Side-chain recognition of excisionase by a nanobody

Target, excisionase: MTKIEMVSRYADLARQRSELFLQSGSGWNADIERREKAILGEMAALEAAIKLPVQEEQAIPEMLTIRKAAERTGLSYDCIRKLCLQKKITFVMVGTKYLVNFGKLVDFLNGQGANA

Starting nanobody, numbered sequentially along the chain: QVQLQESGGGSVQAGGSLTLSCAASGYTENIYLIGWFRQAPGKENEGVAAIDIDGGYTTYADSVKGRFTISRDNAKDTVYLRMNSLKPEDTAIYYCASNTYYPSEGRTKIYWGQGTQVTVSS

In silico complex, binder last:
Amino acid sequence: MTKIEMVSRYADLARQRSELFLQSGSGWNADIERREKAILGEMAALEAAIKLPVQEEQAIPEMLTIRKAAERTGLSYDCIRKLCLQKKITFVMVGTKYLVNFGKLVDFLNGQGANA
Amino acid sequence: QVQLQESGGGSVQAGGSLTLSCAASGYTENIYLIGWFRQAPGKENEGVAAIDIDGGYTTYADSVKGRFTISRDNAKDTVYLRMNSLKPEDTAIYYCASNTYYPSEGRTKIYWGQGTQVTVSS
């Protein structure tokens, strides 16, 4: 599956997930939960595959979503997002999602503490 | 724990417009969907529109397509429902709701706001 195909499949699954959410107005039941878990699982797998550059055998830095980077560092989502927007740390976009270079985030934090 | 606060409800004549807002607070980083539901007198709660937080993809009930627009303020955890060409049958209590996934429990939780009344008169 190409990266373009993976992005398209991810978008389609996001639409399916949203449709399932809107169907839950009359109650979140076991069938809806089972279907939603399947969608989330496939989206997680695609997200992981999409994060990898289109390439042969290149070293890949640890790239995390802003949410996961926040979990790992204890910083808020907004703090990390602002650092990206201010170009203080390295990030890339895959589809509409920001992926933060975690090594560069850690370097920024260590450099900031060292300069205090 | 996610808290959702709706605002922007009110009364309007048929053909008019309103914009609802939903501000999310608390533990918002695991929210992946925010949407709007409505309950008219004597009817079941029905989904109206939803937005995917990461991708921005939008989904609408057939009854509101082309008239309602859901959007998100990327700088805030705030979601909007712009309602145009309102009809008397759009009269309902509108609820904001969010889907939050808890990986440690392997389950989704839905959080609901308090609701805001929209009344569309002929």
């Amino acid at each position: 599956m190409t990266k373009i195909e993976m992005v398209s499949r991810y978008a389609d699954l996001a639409r399916q997930r949203s449709e399932l959410f809107l169907q839950s107005g009359s109650g979140w039941n076991a069938d809806i939960e089972r279907r939603e878990k399947a969608i989330l699982g496939e989206m997680a797998a695609l997200e992981a595959a999409i994060k990898l550059p289109v390439q042969e055998e290149q070293a890949i830095p640890e790239m995390l979503t802003i949410r996961k980077a926040a979990e790992r560092t204890g910083l808020s989502y907004d703090c990390i997002r602002k650092l990206c927007l201010q170009k203080k740390i390295t990030f890339v976009m895959v589809g509409t999602k920001y992926l933060v270079n975690f090594g560069k985030l850690v370097d920024f934090l260590n450099g900031q503490g060292a300069n205090a | 724990q996610v808290q959702l606060q709706e605002s922007g409800g009110g009364s309007v004549q048929a053909g008019g417009s309103l914009t609802l807002s939903c501000a999310a607070s608390g533990y918002t980083e695991n929210i992946y969907l925010i949407g709007w539901f409505r309950q008219a007198p004597g009817k079941e709660n029905e989904g109206v529109a939803a937005i995917d937080i990461d991708g921005g993809y939008t989904t609408y009930a057939d009854s509101v397509k082309g008239r309602f627009t859901i959007s998100r303020d990327n700088a805030k955890d705030t979601v909007y429902l712009r309602m145009n060409s309102l009809k008397p049958e759009d009269t309902a209590i509108y609820y904001c709701a969010s889907n939050t996934y808890y990986p440690s429990e392997g389950r989704t939780k839905i959080y609901w706001g308090q609701g805001t009344q929209v009344t569309v008169s002929s």

All structures and effects described here were predicted by computation and assessed at the binding interface, not measured.

Variant 1. The edits E29R, L33K and T59S were made in the starting nanobody, the first template. In CDR1, E29 grazed target R67 and L33 lay against target R17, S18 and F21; in CDR2, T59 met target E19 and L22. Relative to the template, the combination was predicted to be highly detrimental to binding. No reliable docking emerged, and the template was kept. A lysine beside the target's arginine and phenylalanine may have been costly, but its effect was not isolated.

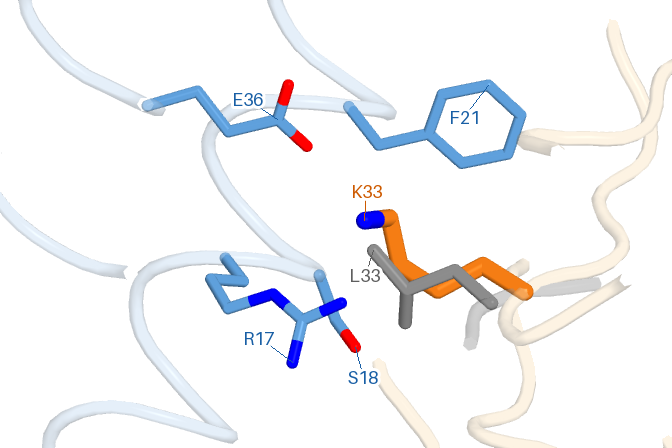
L33K beside target R17, S18, F21 and E36, with the old side chain gray, the new one orange and target residues blue. Dashes in these pictures mark polar contacts in a single prediction; the text counts only contacts that most of the models share.

Variant 2. N30S shortened a CDR1 residue that only brushed target R67. With this edit, the models suggested, binding would be improved. S30 made no lasting target contact, but the nanobody shifted. Its N99 gained a hydrogen bond to target R17, its T108 backbone bonded to target E33, and its N45 reached target S26. Meanwhile, binder Y32 lost its packing on R17 and its bond to target E36, and binder L33 left target S18. The benefit was probably indirect, arising from the new pose. This variant became the template.

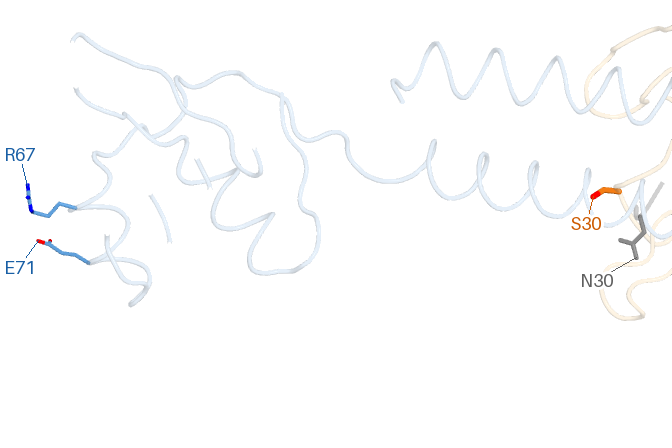
N30S with target R67 and E71.

Variant 3. N99L and I110V altered CDR3, where N99 hydrogen-bonded to target R17 and E36 and touched target F21, while I110 rested on target F21 and W28. The variant showed much poorer predicted binding. Its placement was uncertain, and it was dropped. Leucine cannot make asparagine's side-chain bonds, and valine offers the aromatic rings less surface; either loss could have contributed.

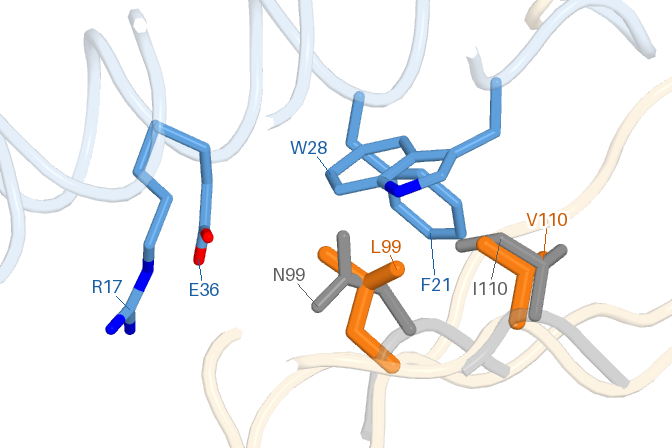
N99L and I110V among target R17, F21, W28 and E36.

Variant 4. T108V and I110F were paired in CDR3. T108 lay against target W28 and E36, hydrogen-bonding to E36 and, through its backbone, to target E33; I110 contacted target F21 and W28. The pair was judged likely to be strongly detrimental to binding. The complex could not be modelled with confidence, and the template stood. Valine keeps threonine's shape without its hydroxyl, while phenylalanine may have crowded the target's rings.

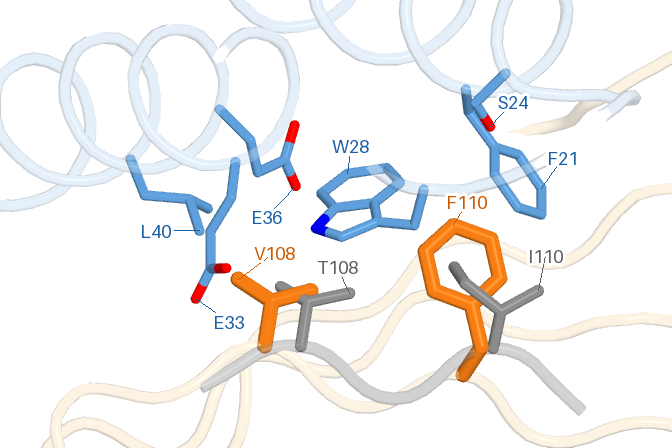
T108V and I110F near target F21, S24, W28, E33, E36 and L40.

Variant 5. N99L was made alone, replacing the CDR3 amide that bonded to target R17 and E36 beside target F21. Binding, by prediction, would be severely compromised. No dependable pose was found, and the edit was set aside. In this template, the leucine was enough to do the damage, perhaps because nothing compensated for the polar contacts it removed.

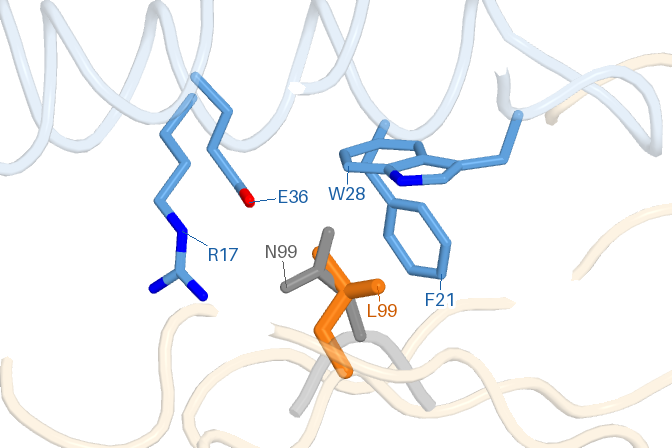
N99L laid onto the earlier design's pose, with target R17, F21, W28 and E36.

Variant 6. Y57I replaced a CDR2 ring lying on target A11 and A14, and T108F replaced the CDR3 threonine that engaged target W28, E33 and E36. The variant showed poorer computed binding. I57 touched target A14 and R15, while F108 spread across target W28, E33, E36, K37 and L40 without threonine's hydrogen bonds. The binder's G106 backbone gained a bond to K37, but its N99 lost the bond to target R17, and its N45 and W112 left target S26. Broader packing apparently did not repay these losses, although the edits were not separated. The template was retained.

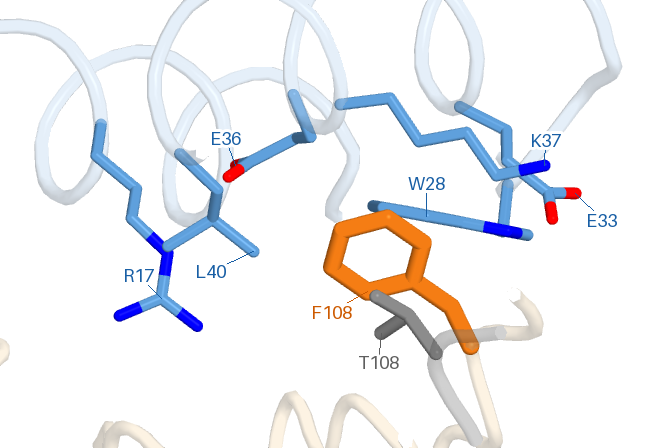
T108F with target R17, W28, E33, E36, K37 and L40.

Variant 7. D52G and T59I both fell in CDR2. D52 had no persistent target contact in the template, whereas T59 touched target E19 and L22. Together, the edits were predicted to be very detrimental to binding. G52 remained out of contact, I59 added target S18 to its neighbors, and binder Y32 and A50 gained packing on target R17 and F21, respectively. These contacts did not explain the decline; glycine may have loosened the loop. Neither edit was kept.

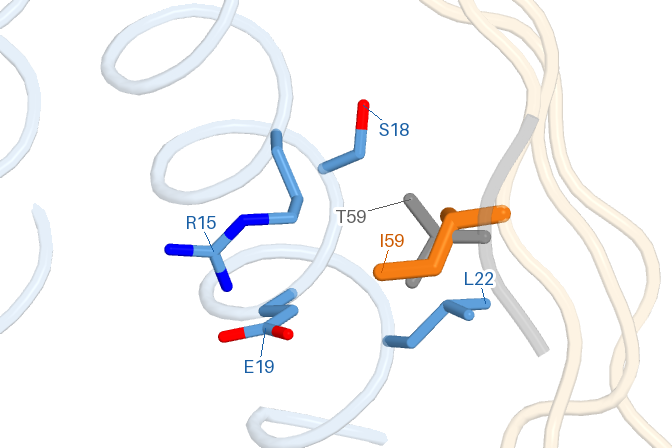
T59I with target R15, S18, E19 and L22.

Variant 8. G35I added a branched side chain where CDR1 scarcely reached target F21, and D52F put a ring at a CDR2 position with no regular target partner. These edits would, according to the models, badly compromise binding. The nanobody found no convincing position, and the template remained. Either substitution may have introduced more bulk than its surroundings could hold.

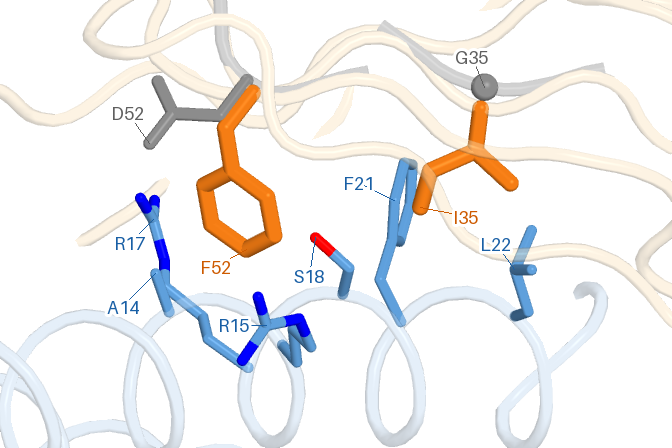
D52F and G35I laid onto the earlier design's pose, with target A14, R15, R17, S18, F21 and L22.

Variant 9. Y32Q replaced a CDR1 tyrosine that now only skimmed target R17, and T59E replaced the CDR2 threonine against target E19 and L22. The variant showed better predicted binding. Q32 lay against R17 and hydrogen-bonded to it, while E59 left L22 and met target R15, S18 and E19. Binder A50 gained S18, and binder Y101 and the G106 backbone engaged target K37, although N45 and W112 lost target S26. A flexible amide plausibly suited the arginine, and glutamate may have benefited from nearby R15, but neither earned sole credit. Both edits entered the template.

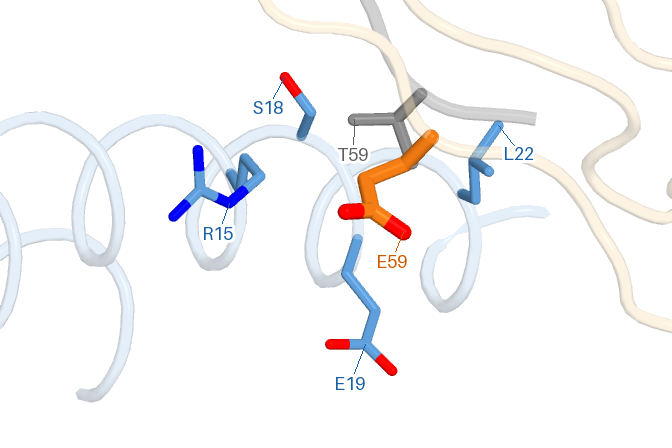
T59E with target R15, S18, E19 and L22.

Variant 10. N99L and I110V were applied to the new template, in which N99 still bonded to target R17 and E36, and both CDR3 residues touched target F21, with I110 also on target W28. The pair was expected to be markedly detrimental to binding. This time a pose was obtained, with both L99 and V110 against F21 and W28. The leucine's aromatic contacts seemingly could not offset the missing hydrogen bonds together with the smaller side chain at 110. The pair was discarded.

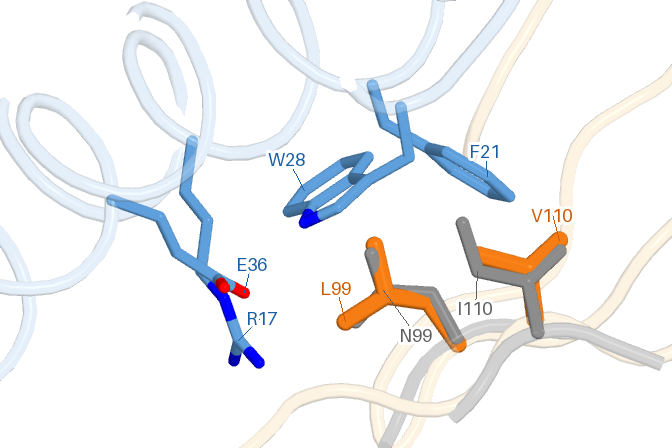
N99L and I110V with target R17, F21, W28 and E36.

Variant 11. A50F enlarged a CDR2 alanine that sat against target S18 and L22. With this edit, modelled binding would be greatly compromised. No trustworthy arrangement resulted, and alanine was kept. A methyl group already reached the target helix here, so a phenyl ring probably had no room.

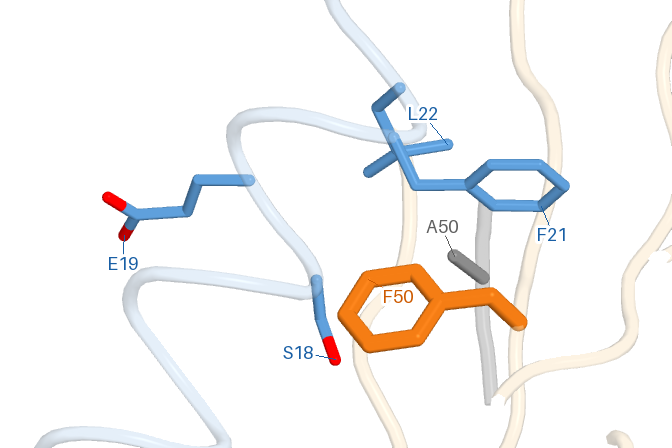
A50F facing target S18, E19, F21 and L22.

Variant 12. G35Y replaced the CDR1 glycine at the edge of target F21, and T108Y replaced the CDR3 threonine that touched target W28 and bonded to target E33 and E36. The variant showed far poorer predicted binding. Its binding mode was unresolved, and the template was unchanged. Crowding was a plausible cause, consistent with the earlier enlargements at both positions, though each had been accompanied by another edit.

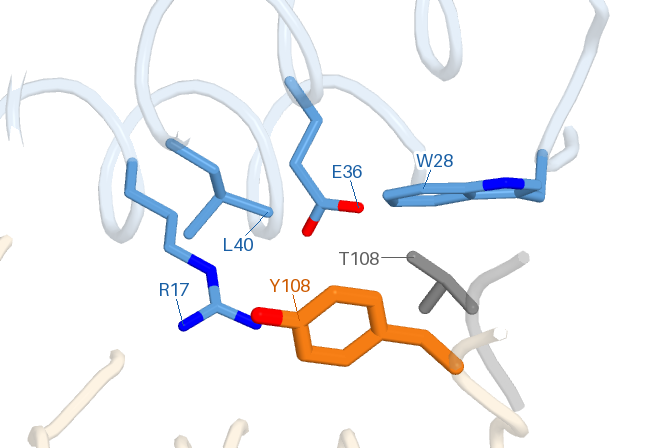
T108Y laid onto the earlier design's pose, with target R17, W28, E36 and L40.

Variant 13. L33I, E59T and N99L altered all three loops. L33 lay on target R17 and F21; E59 met target R15, S18 and E19; and N99 bonded to target R17 and E36 beside F21. The combination was predicted to be beneficial for binding. I33 kept leucine's partners, T59 returned to target E19 and L22, and L99 exchanged the hydrogen bonds for packing on F21 and target W28. Binder A50 lost S18, and binder Y101 lost target K37. Unlike variant 5, this design carried Q32 and I33; unlike variant 10, it had I33, T59 and I110. Leucine's value therefore appeared to depend on its surroundings, perhaps on Q32 serving R17 while the isoleucines completed the packing around F21. All three edits passed into the template.

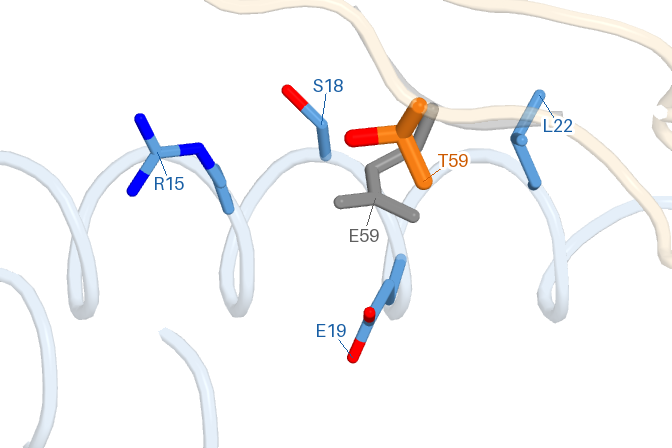
E59T with target R15, S18, E19 and L22.

Variant 14. G55T added a side chain to a CDR2 glycine that did not consistently touch the target. The prediction was that binding would be compromised. T55 reached target Y10, and framework N45 gained a hydrogen bond to the backbone of target G25. The added contacts left the result unexplained, although a β-branched residue may have strained a turn suited to glycine. The edit was not adopted.

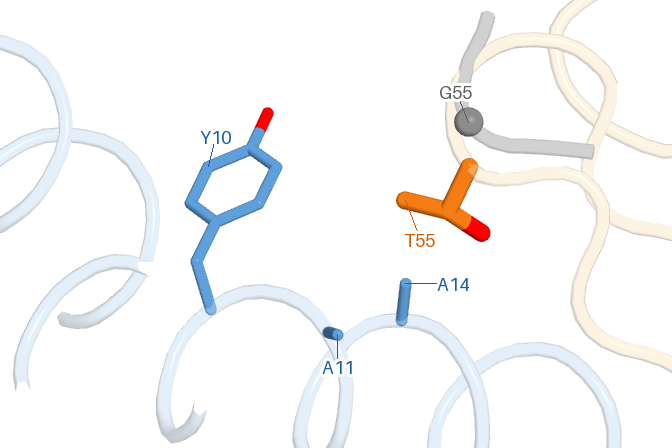
G55T near target Y10, A11 and A14.

Variant 15. G106A added a methyl group to the CDR3 glycine whose backbone hydrogen-bonded to target K37. The variant showed weaker computed binding. A106 lost that bond and held no other stable target contact. Glycine probably allowed a backbone conformation that presented the loop to the lysine, and it stayed in the template.

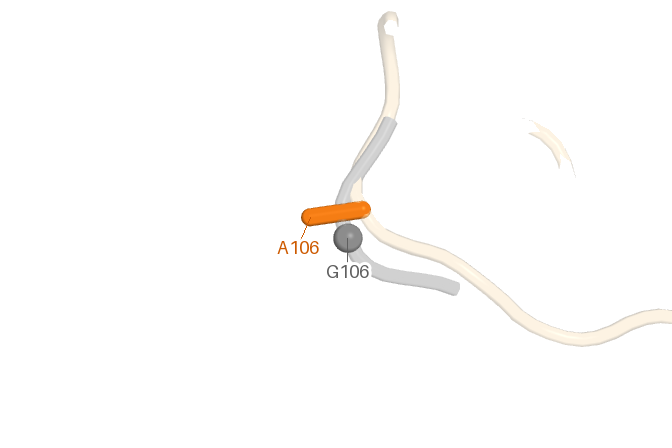
G106A, with no target residue close enough to be drawn.

Variant 16. I34F, A50P and L99M were combined. In CDR1, I34 hardly met target F21; in CDR2, A50 touched target L22; and in CDR3, L99 rested on target F21 and W28. The set was predicted to be highly detrimental to binding. F34 remained marginal, P50 added target S18, and M99 added target R17. However, binder G47 lost its backbone-to-backbone hydrogen bond with L22, and binder T59 also left that residue. Proline may have distorted this part of the binder, though its role was not isolated. The template was kept.

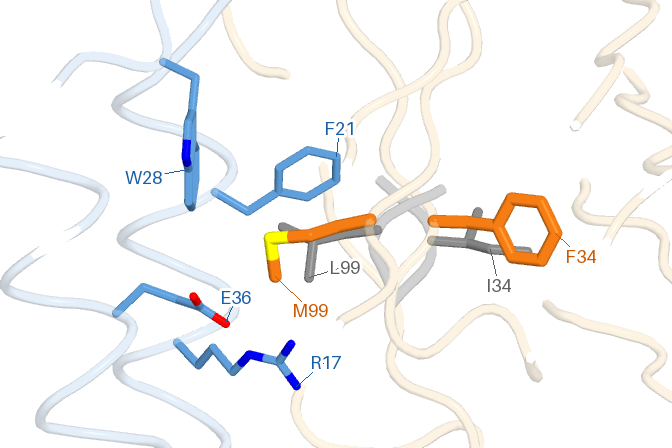
L99M and I34F with target R17, F21, W28 and E36.

The best design was variant 13, which differed from the start by N30S, Y32Q, L33I and N99L. Its predicted binding was far better than the starting nanobody's, with moderate confidence in the modelled interface.

Final nanobody: QVQLQESGGGSVQAGGSLTLSCAASGYTESIQIIGWFRQAPGKENEGVAAIDIDGGYTTYADSVKGRFTISRDNAKDTVYLRMNSLKPEDTAIYYCASLTYYPSEGRTKIYWGQGTQVTVSS

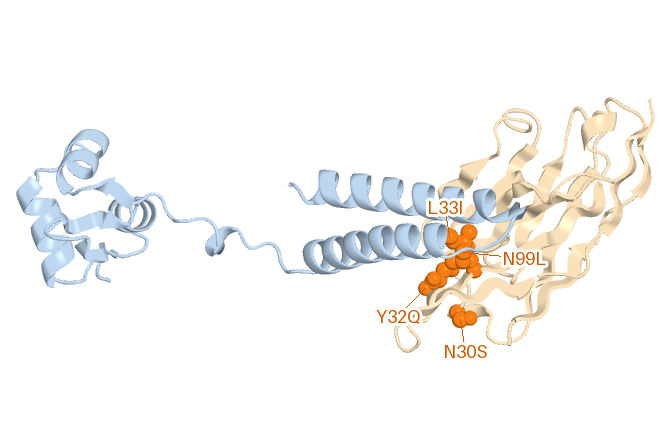
The whole final complex, with the target pale blue, the binder pale orange and side chains that differ from the start as orange spheres.

The predictions favored a close-fitting nonpolar surface around target F21, L22 and W28. Binder I33, F37, A97, L99 and I110 surrounded F21, with L99 and I110 also on W28. Target L22 took packing from binder F37, A50 and T59, and a backbone hydrogen bond from G47. At the margins, the binder's Y57 covered target A11, A14 and R15, and its Y101 met target L40.

The target's charged residues were served by neutral hydrogen-bonding groups: the amide of binder Q32 for R17, the hydroxyl of binder T108 for E36, and the backbone of binder G106 for K37. Serine was preferred to asparagine at binder position 30, apparently through the overall pose, and leucine at 99 was favored only alongside Q32, I33, T59 and I110.

The clearest things to avoid in the binder were a ring at 50, threonine in place of G55 and alanine in place of G106. Bulk at 35, lysine at 33, and replacement of D52, T108 or I110 also accompanied poorer predictions, though only in combined edits. Across these models, additional contacts alone were an unreliable guide to improvement.